Computed Lessons from a Minibinder Against DNA Polymerase III Subunit Chi

The target is DNA polymerase III subunit chi from Methylococcales.

Target sequence: MTRVDFYVLPTSTLHERRVLACKLTEKAWRQGVNVYIHTSSGTETDIMNNLLWTFRQGSFIPHEKSSAPLADREDMVVLIGHGNPPESFRDLVINLSSDKPPLFEEFQRVAELVDEDESVRTEGRKRYQAYKHQGCQLETHKLDENQR

Starting minibinder sequence: MKTLAEIVDELEGEYRFSRRPRRNERILAFLQAAQRAAERAYGRPLTPADFDELWAILRPIVRRNIPR

Here is the predicted structure of the unmutated complex.
Amino acid sequence: MTRVDFYVLPTSTLHERRVLACKLTEKAWRQGVNVYIHTSSGTETDIMNNLLWTFRQGSFIPHEKSSAPLADREDMVVLIGHGNPPESFRDLVINLSSDKPPLFEEFQRVAELVDEDESVRTEGRKRYQAYKHQGCQLETHKLDENQR
Amino acid sequence: MKTLAEIVDELEGEYRFSRRPRRNERILAFLQAAQRAAERAYGRPLTPADFDELWAILRPIVRRNIPR
């Protein structure tokens, strides 16, 4: 049964959602989790590929784009893509797109990243209702950035 | 309200992290050492392109040293 966690940022910038994705990825990967980051396009995949190298000094989390050769897409790397994840990636998908991730029902967990941008909020609410209708276990986490 | 740090800590506590955490920590330590050596040689921080190139060199080394 897939669990869906919605992380709600108090901001409205795509950069902060991308950075949150990197932070969640680093934590999960360091704990041995196979992480797939789902983006909306090849351009967004390239942006995330570059950002994951540099979002935090010394992070150096190994990762590949899903377009990489099959041998390079082993479970020791984080994978970033905008299509179907390989079969070995079923632990965690982090969603940066407006659609439900492909094959999300096969994952143990989905991390949904939303913020205060009107379009992101609207599409996020649609996905929340779709997950609820499908019987997924849902939880919402509101972020309190920098106020403590 | 929660900080980003609190959200990340809760994520760790909620996941069942049974797969290969010791492997991934060893990989990370090696990669970080390689980054430091490269930055010393270049005299500057690595760019994303530098990371892509360095990872391509390091990937086969990491792969052949992964425990089965």

The structures come from a model and the effects on binding are predictions scored on those modelled interfaces; nothing here was measured.

1. The first mutant carries L11Q, in helix 1 of the binder, and the mutation is predicted to be advantageous. It becomes the new parent. The contacts do not say why: neither the old leucine nor the new glutamine holds a steady contact with the target in the models compared. What changes for certain is the chemistry, from a greasy side chain to a polar one that can form hydrogen bonds.

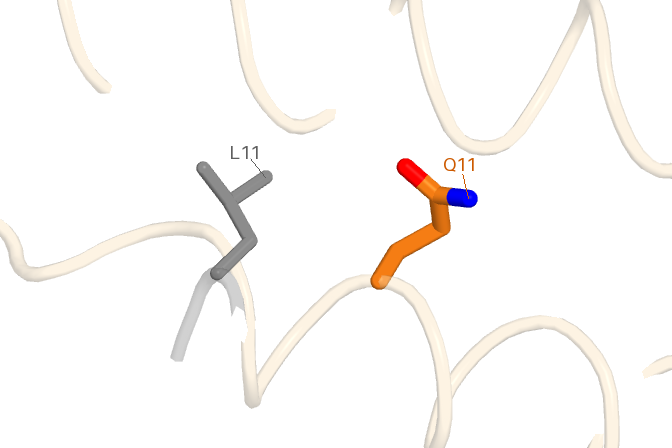
Close-up of L11Q, with the old side chain in gray and the new one in orange; no target residue, which would be blue, is close enough to be drawn. Each close-up shows one of several predicted models, with close polar atoms joined by dashes; the discussion ignores those that don't recur across predictions.

2. Next comes P21S, at the start of the binder's helix 2. This too is predicted to be advantageous, and S21 is carried forward. In the parent, P21 has no steady contact with the target. S21 forms a hydrogen bond to the backbone of the target's R30 and rests against Q31. Nearby, the binder's R20 gains a hydrogen bond to the backbone of G32, contact with G32 itself, and a salt bridge with D91. A likely reason is that serine's hydroxyl can hydrogen-bond, which proline's side chain cannot.

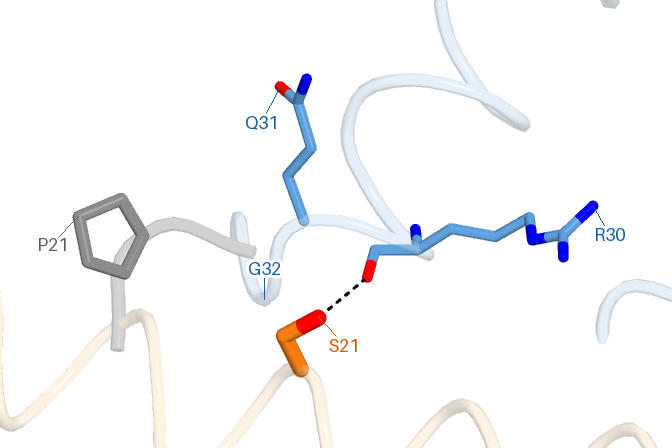
Close-up of P21S, with the target's R30, Q31 and G32.

3. L31N, in the middle of helix 2, is predicted to be tolerated, with no clear gain or loss, so the parent stays as it is. L31 lies against the target's F60 and P62. N31 gives up P62 but stays against F60 and adds a hydrogen bond to its backbone. Elsewhere, the binder's R68 gains a salt bridge with D75, while R59 loses its contact with E64. The new hydrogen bond may offset the smaller greasy surface.

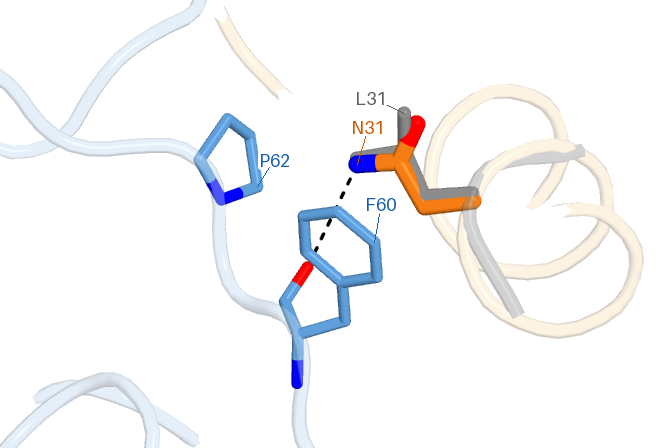
Close-up of L31N, with the target's F60 and P62.

4. With F17V, the change falls in the binder's loop between helices 1 and 2. The mutation is predicted to be tolerated, and the parent keeps F17. The phenylalanine touches the target's G32, V33 and D91; the smaller valine holds none of them steadily. Since the prediction hardly moves, those contacts probably contribute little.

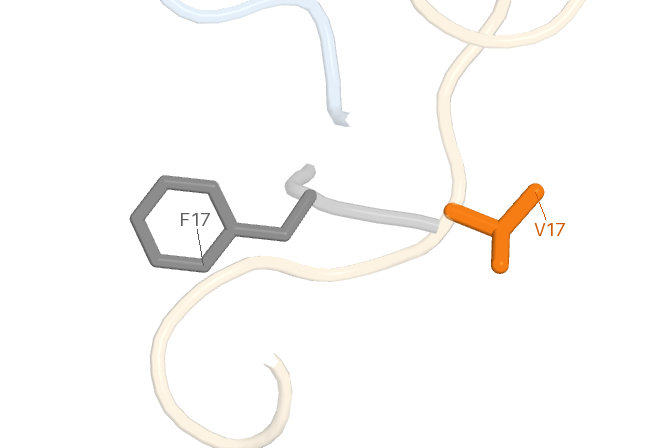
Close-up of F17V; no target residue is close enough to be drawn.

5. Two mutations arrive together, P48V and R63W, both in helix 3. The pair is predicted to be tolerated, about level with the parent, which is kept. P48 sits against the target's N50 and T54, and V48 keeps only N50. R63 lies against M76, whereas W63 moves to R73, touching it and making a hydrogen bond to it through the binder's own backbone. The whole pose shifts: the binder's R23 and R68 end up near the positively charged R73, and V62 loses M76, while E25 gains contact with R30. With so much moving at once, neither mutation can be judged alone.

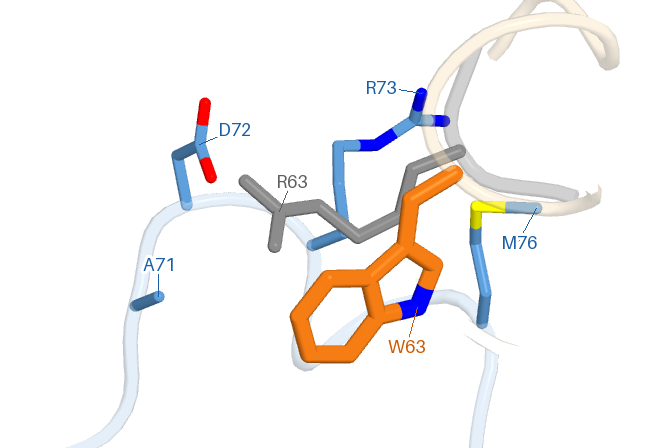
Close-up of R63W, with the target's A71, D72, R73 and M76.

6. F17M returns to the loop before helix 2. It is predicted to be tolerated, and the parent does not change. Of the three target residues F17 touches, G32, V33 and D91, the flexible methionine keeps only G32. At a distance, L58 loses F60 and R59 comes near R73, a pairing of like charges. As with valine here, losing part of this contact seems to cost little.

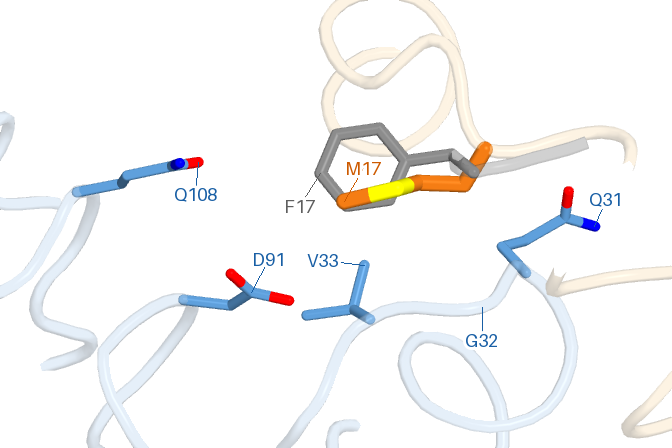
Close-up of F17M, with the target's Q31, G32, V33, D91 and Q108.

7. L58F places a larger, aromatic side chain in helix 3. The prediction is again tolerated, and L58 remains in the parent. L58 rests against the target's F60, but F58 has no steady contact, and neighboring L54 loses F60 as well. On the other side of the ledger, L28 now reaches F60 and I61, and R63 forms a salt bridge with E74. These gains may make up for the losses, so extra bulk at 58 brings no visible benefit.

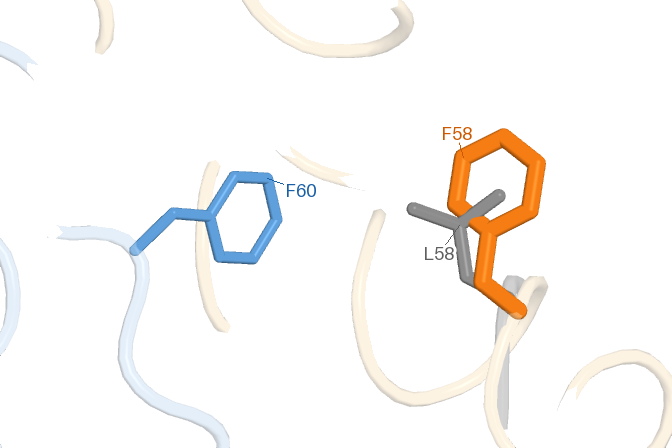
Close-up of L58F, with the target's F60.

8. In helix 2, Q35Y is predicted to be tolerated, and Q35 stays. Both side chains lie against the target's F60, so the local contact is preserved; the only listed loss is F17's contact with V33. Tyrosine offers an aromatic ring to an aromatic neighbor, yet the prediction shows no clear advantage over glutamine.

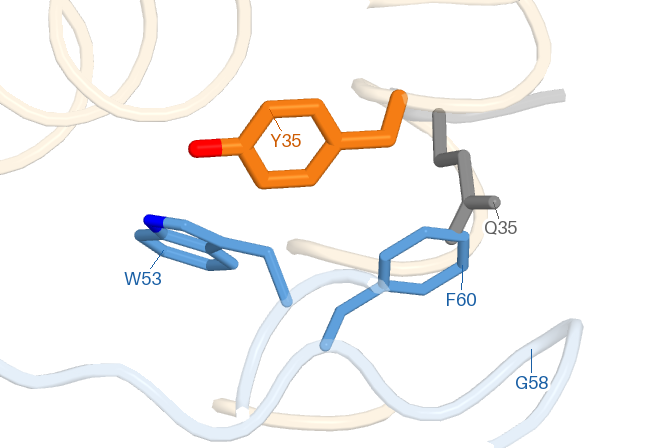
Close-up of Q35Y, with the target's W53, G58 and F60.

9. This mutant combines S21D, at the start of helix 2, with L58V, in helix 3. The pair is predicted to be damaging, and the parent is retained. S21 hydrogen-bonds to the backbone of the target's R30 and touches Q31; D21 keeps only Q31. L58 sits against F60, while the shorter V58 has no steady contact. F17 also loses V33 and D91. F58 lost the same contact with F60 without harm, so that loss alone is a poor explanation. Losing both anchors together may matter, but the two mutations were not separated.

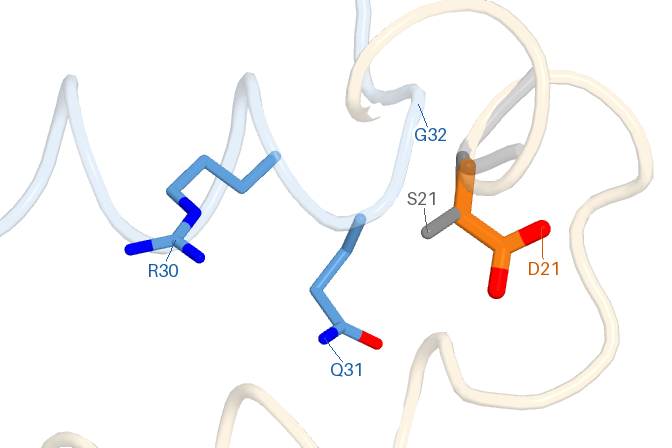
Close-up of S21D, with the target's R30, Q31 and G32.

10. N24R, one turn into helix 2, is predicted to be tolerated, and N24 stays in the parent. N24 touches the target's W29 and hydrogen-bonds to its backbone. R24 keeps both and reaches further, with hydrogen bonds to the backbones of G32, V33 and D75 and to N34, plus contact with G32. Meanwhile F17 loses V33 and D91, and R23 loses M76. Arginine's length explains the added reach, but a longer list of contacts does not produce a better prediction.

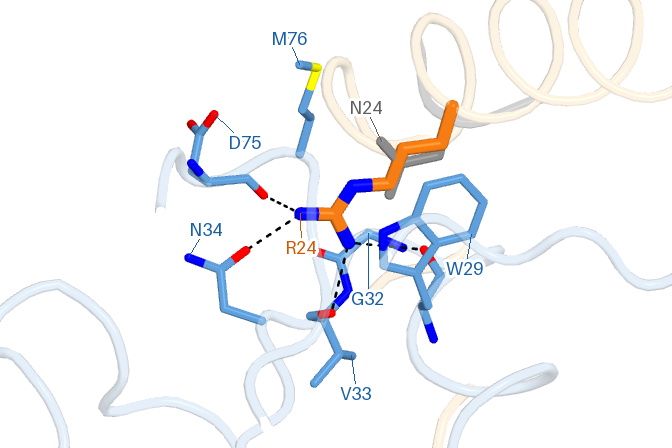
Close-up of N24R, with the target's W29, G32, V33, N34, D75 and M76.

11. S21H revisits the start of helix 2. The mutation is predicted to be tolerated, and S21 is kept. H21 retains both of serine's contacts, the hydrogen bond to the backbone of R30 and the touch on Q31. In helix 1, L4 gains Y7 and L24, and Q11 gains a hydrogen bond to R109; in helix 3, R59 loses E64. Histidine is larger but still polar, which may be why it can stand in for serine.

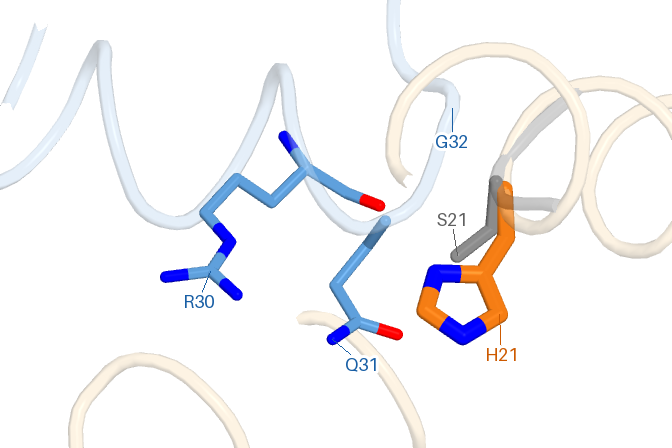
Close-up of S21H, with the target's R30, Q31 and G32.

12. Helix 1 receives two mutations together, A5D and E12F. The pair is predicted to be advantageous, and both join the parent. Neither A5 nor E12 has a steady contact with the target. D5 forms a salt bridge with K27, its negative charge matching the lysine's positive one. F12 lies against A28, Q31, V33, L92 and R109, a mostly greasy patch that suits an aromatic ring better than a charged glutamate. M1 also gains L143 and D144, and L4 gains Y7, while F17 loses V33 and D91. Both new side chains look favorable, but their shares of the gain cannot be divided.

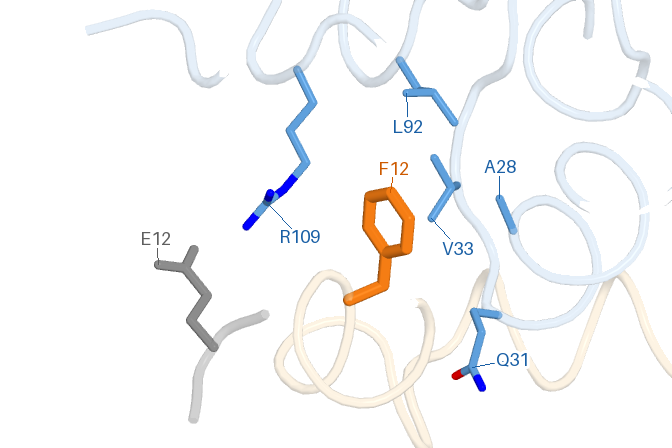
Close-up of E12F, with the target's A28, Q31, V33, L92 and R109.

13. At position 21 again, S21N is predicted to be tolerated, and serine stays. N21 makes the same hydrogen bond to the backbone of the target's R30 and the same contact with Q31, while R68 gains a salt bridge with E74. Another small polar side chain does the same job, which plausibly explains the level result.

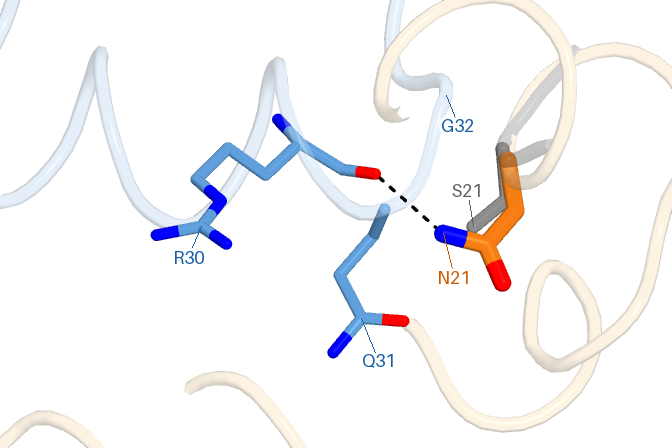
Close-up of S21N, with the target's R30, Q31 and G32.

14. S21V and Q35F, both in helix 2, are tested together. They are predicted to be tolerated as a pair, and the parent is unchanged. V21 still touches Q31 but loses the hydrogen bond to the backbone of R30, since its side chain has no polar group. F35 keeps F60 and adds W53. I27 gains P62, and L28 and Q32 gain F60; against that, Q11 loses its hydrogen bond to H141, Y15 loses Q31 and E25 loses its salt bridge with R30. The added greasy contact may balance the lost polar ones, though the pair leaves this unresolved.

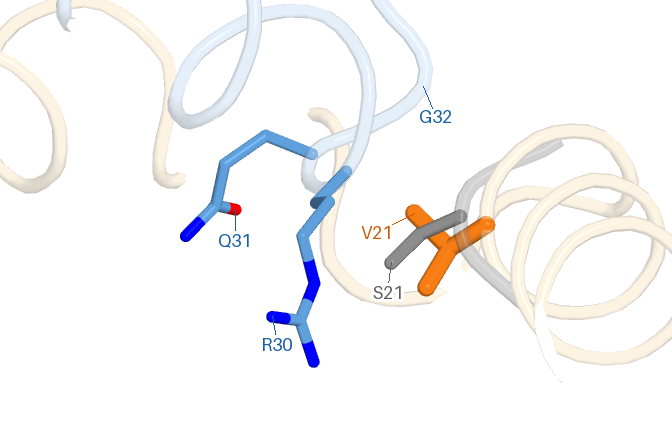
Close-up of S21V, with the target's R30, Q31 and G32.

15. W55F trims a large aromatic side chain in helix 3. It is predicted to be tolerated, and W55 remains. The tryptophan touches the target's W53, P62 and V77 and hydrogen-bonds to E64. F55 cannot make that hydrogen bond but keeps the three neighbors and also touches F60, E64 and M76. Y15 gains a hydrogen bond to Q108, and Q11 loses one to H141. An aromatic ring of either size appears to suit this greasy surface.

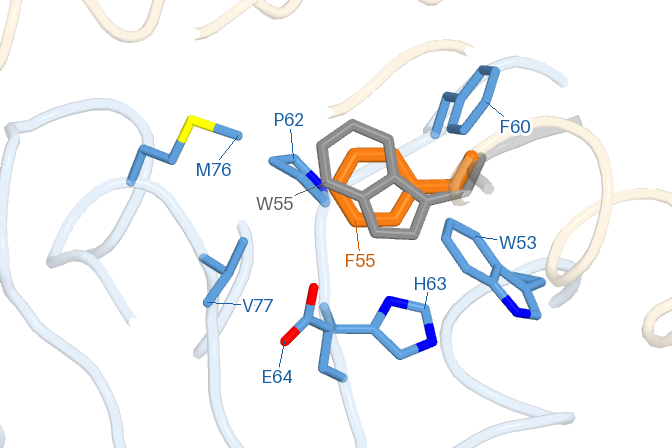
Close-up of W55F, with the target's W53, F60, P62, H63, E64, M76 and V77.

16. L28Y, in helix 2, is predicted to be tolerated, and the parent keeps L28. Both side chains rest against the target's W29 and R30. Y28 adds I61 and hydrogen bonds to E26 and R56, and W55 gains F60. In exchange, S21 loses its hydrogen bond to the backbone of R30, and D52 loses one to N49. The new polar contacts may simply be paid for by those lost.

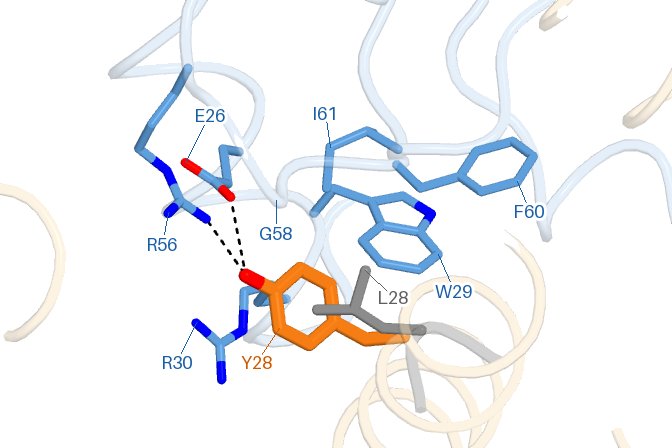
Close-up of L28Y, with the target's E26, W29, R30, R56, G58, F60 and I61.

17. R68K alters the binder's last residue, in its end loop. It is predicted to be tolerated, and R68 is retained. Neither side chain has a steady contact with the target. R63 gains a salt bridge with D72, while Q11 loses its hydrogen bond to H141. Lysine preserves the positive charge, consistent with the small effect.

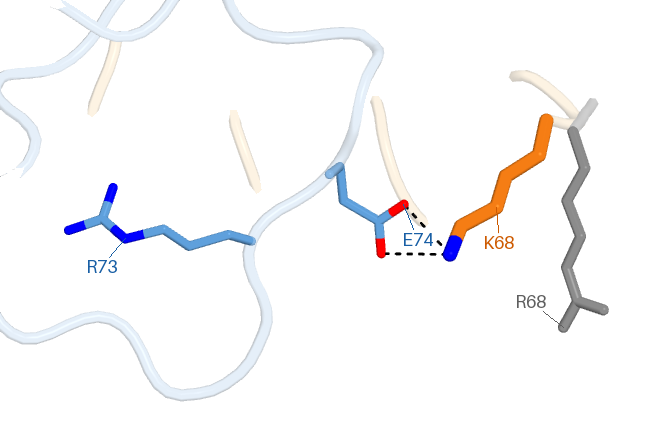
Close-up of R68K, with the target's R73 and E74.

The overall best is therefore the parent from mutant 12, carrying L11Q, P21S, A5D and E12F. It is predicted to be far better than the starting design.

Final minibinder sequence: MKTLDEIVDEQFGEYRFSRRSRRNERILAFLQAAQRAAERAYGRPLTPADFDELWAILRPIVRRNIPR

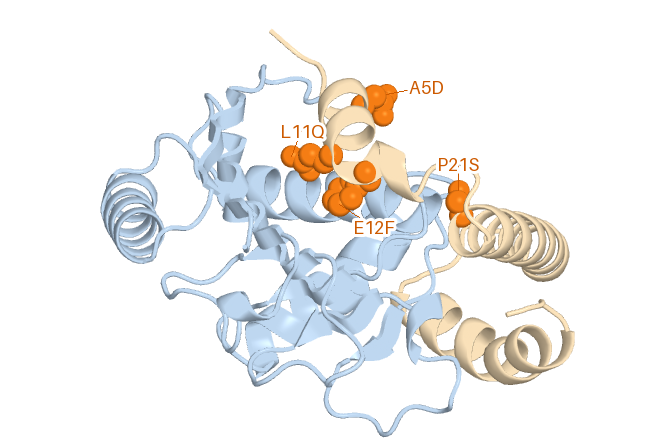
The whole final complex, with the target in pale blue, the binder in pale orange and the side chains that differ from the start as orange spheres.

What does this target want from a binder? The predictions favor a helix 1 that engages it. Position 12 suits a large aromatic side chain against A28, V33 and L92, and position 5 an acid facing K27, though these two were only tested together. Position 11 favors a polar side chain; in the final model Q11 hydrogen-bonds to D5, Y7 and H141, but that bonding varies between models.

At position 21, serine is favored over proline, and histidine and asparagine keep its hydrogen bond to the backbone of R30. That bond is helpful rather than essential, since valine was tolerated alongside Q35F. The combination to avoid is aspartate at 21 with valine at 58, whose separate effects are unknown.

Across helices 2 and 3, L31, Q35, F51, L54, W55 and L58 gather around F60, with W53 and P62 close by. This surface favors greasy or aromatic side chains, yet it is forgiving: N31, F35 (with V21), Y35, F55 and F58 all passed without clear change. Around it, R20 pairs with D91, R23 with D75 and E25 with R30; these charges match well, but none was mutated. Positions 17 and 68 look least demanding. Above all, the predictions favor giving idle positions in helix 1 useful contacts over reworking those that already touch the target, where extra contacts often brought no predicted gain.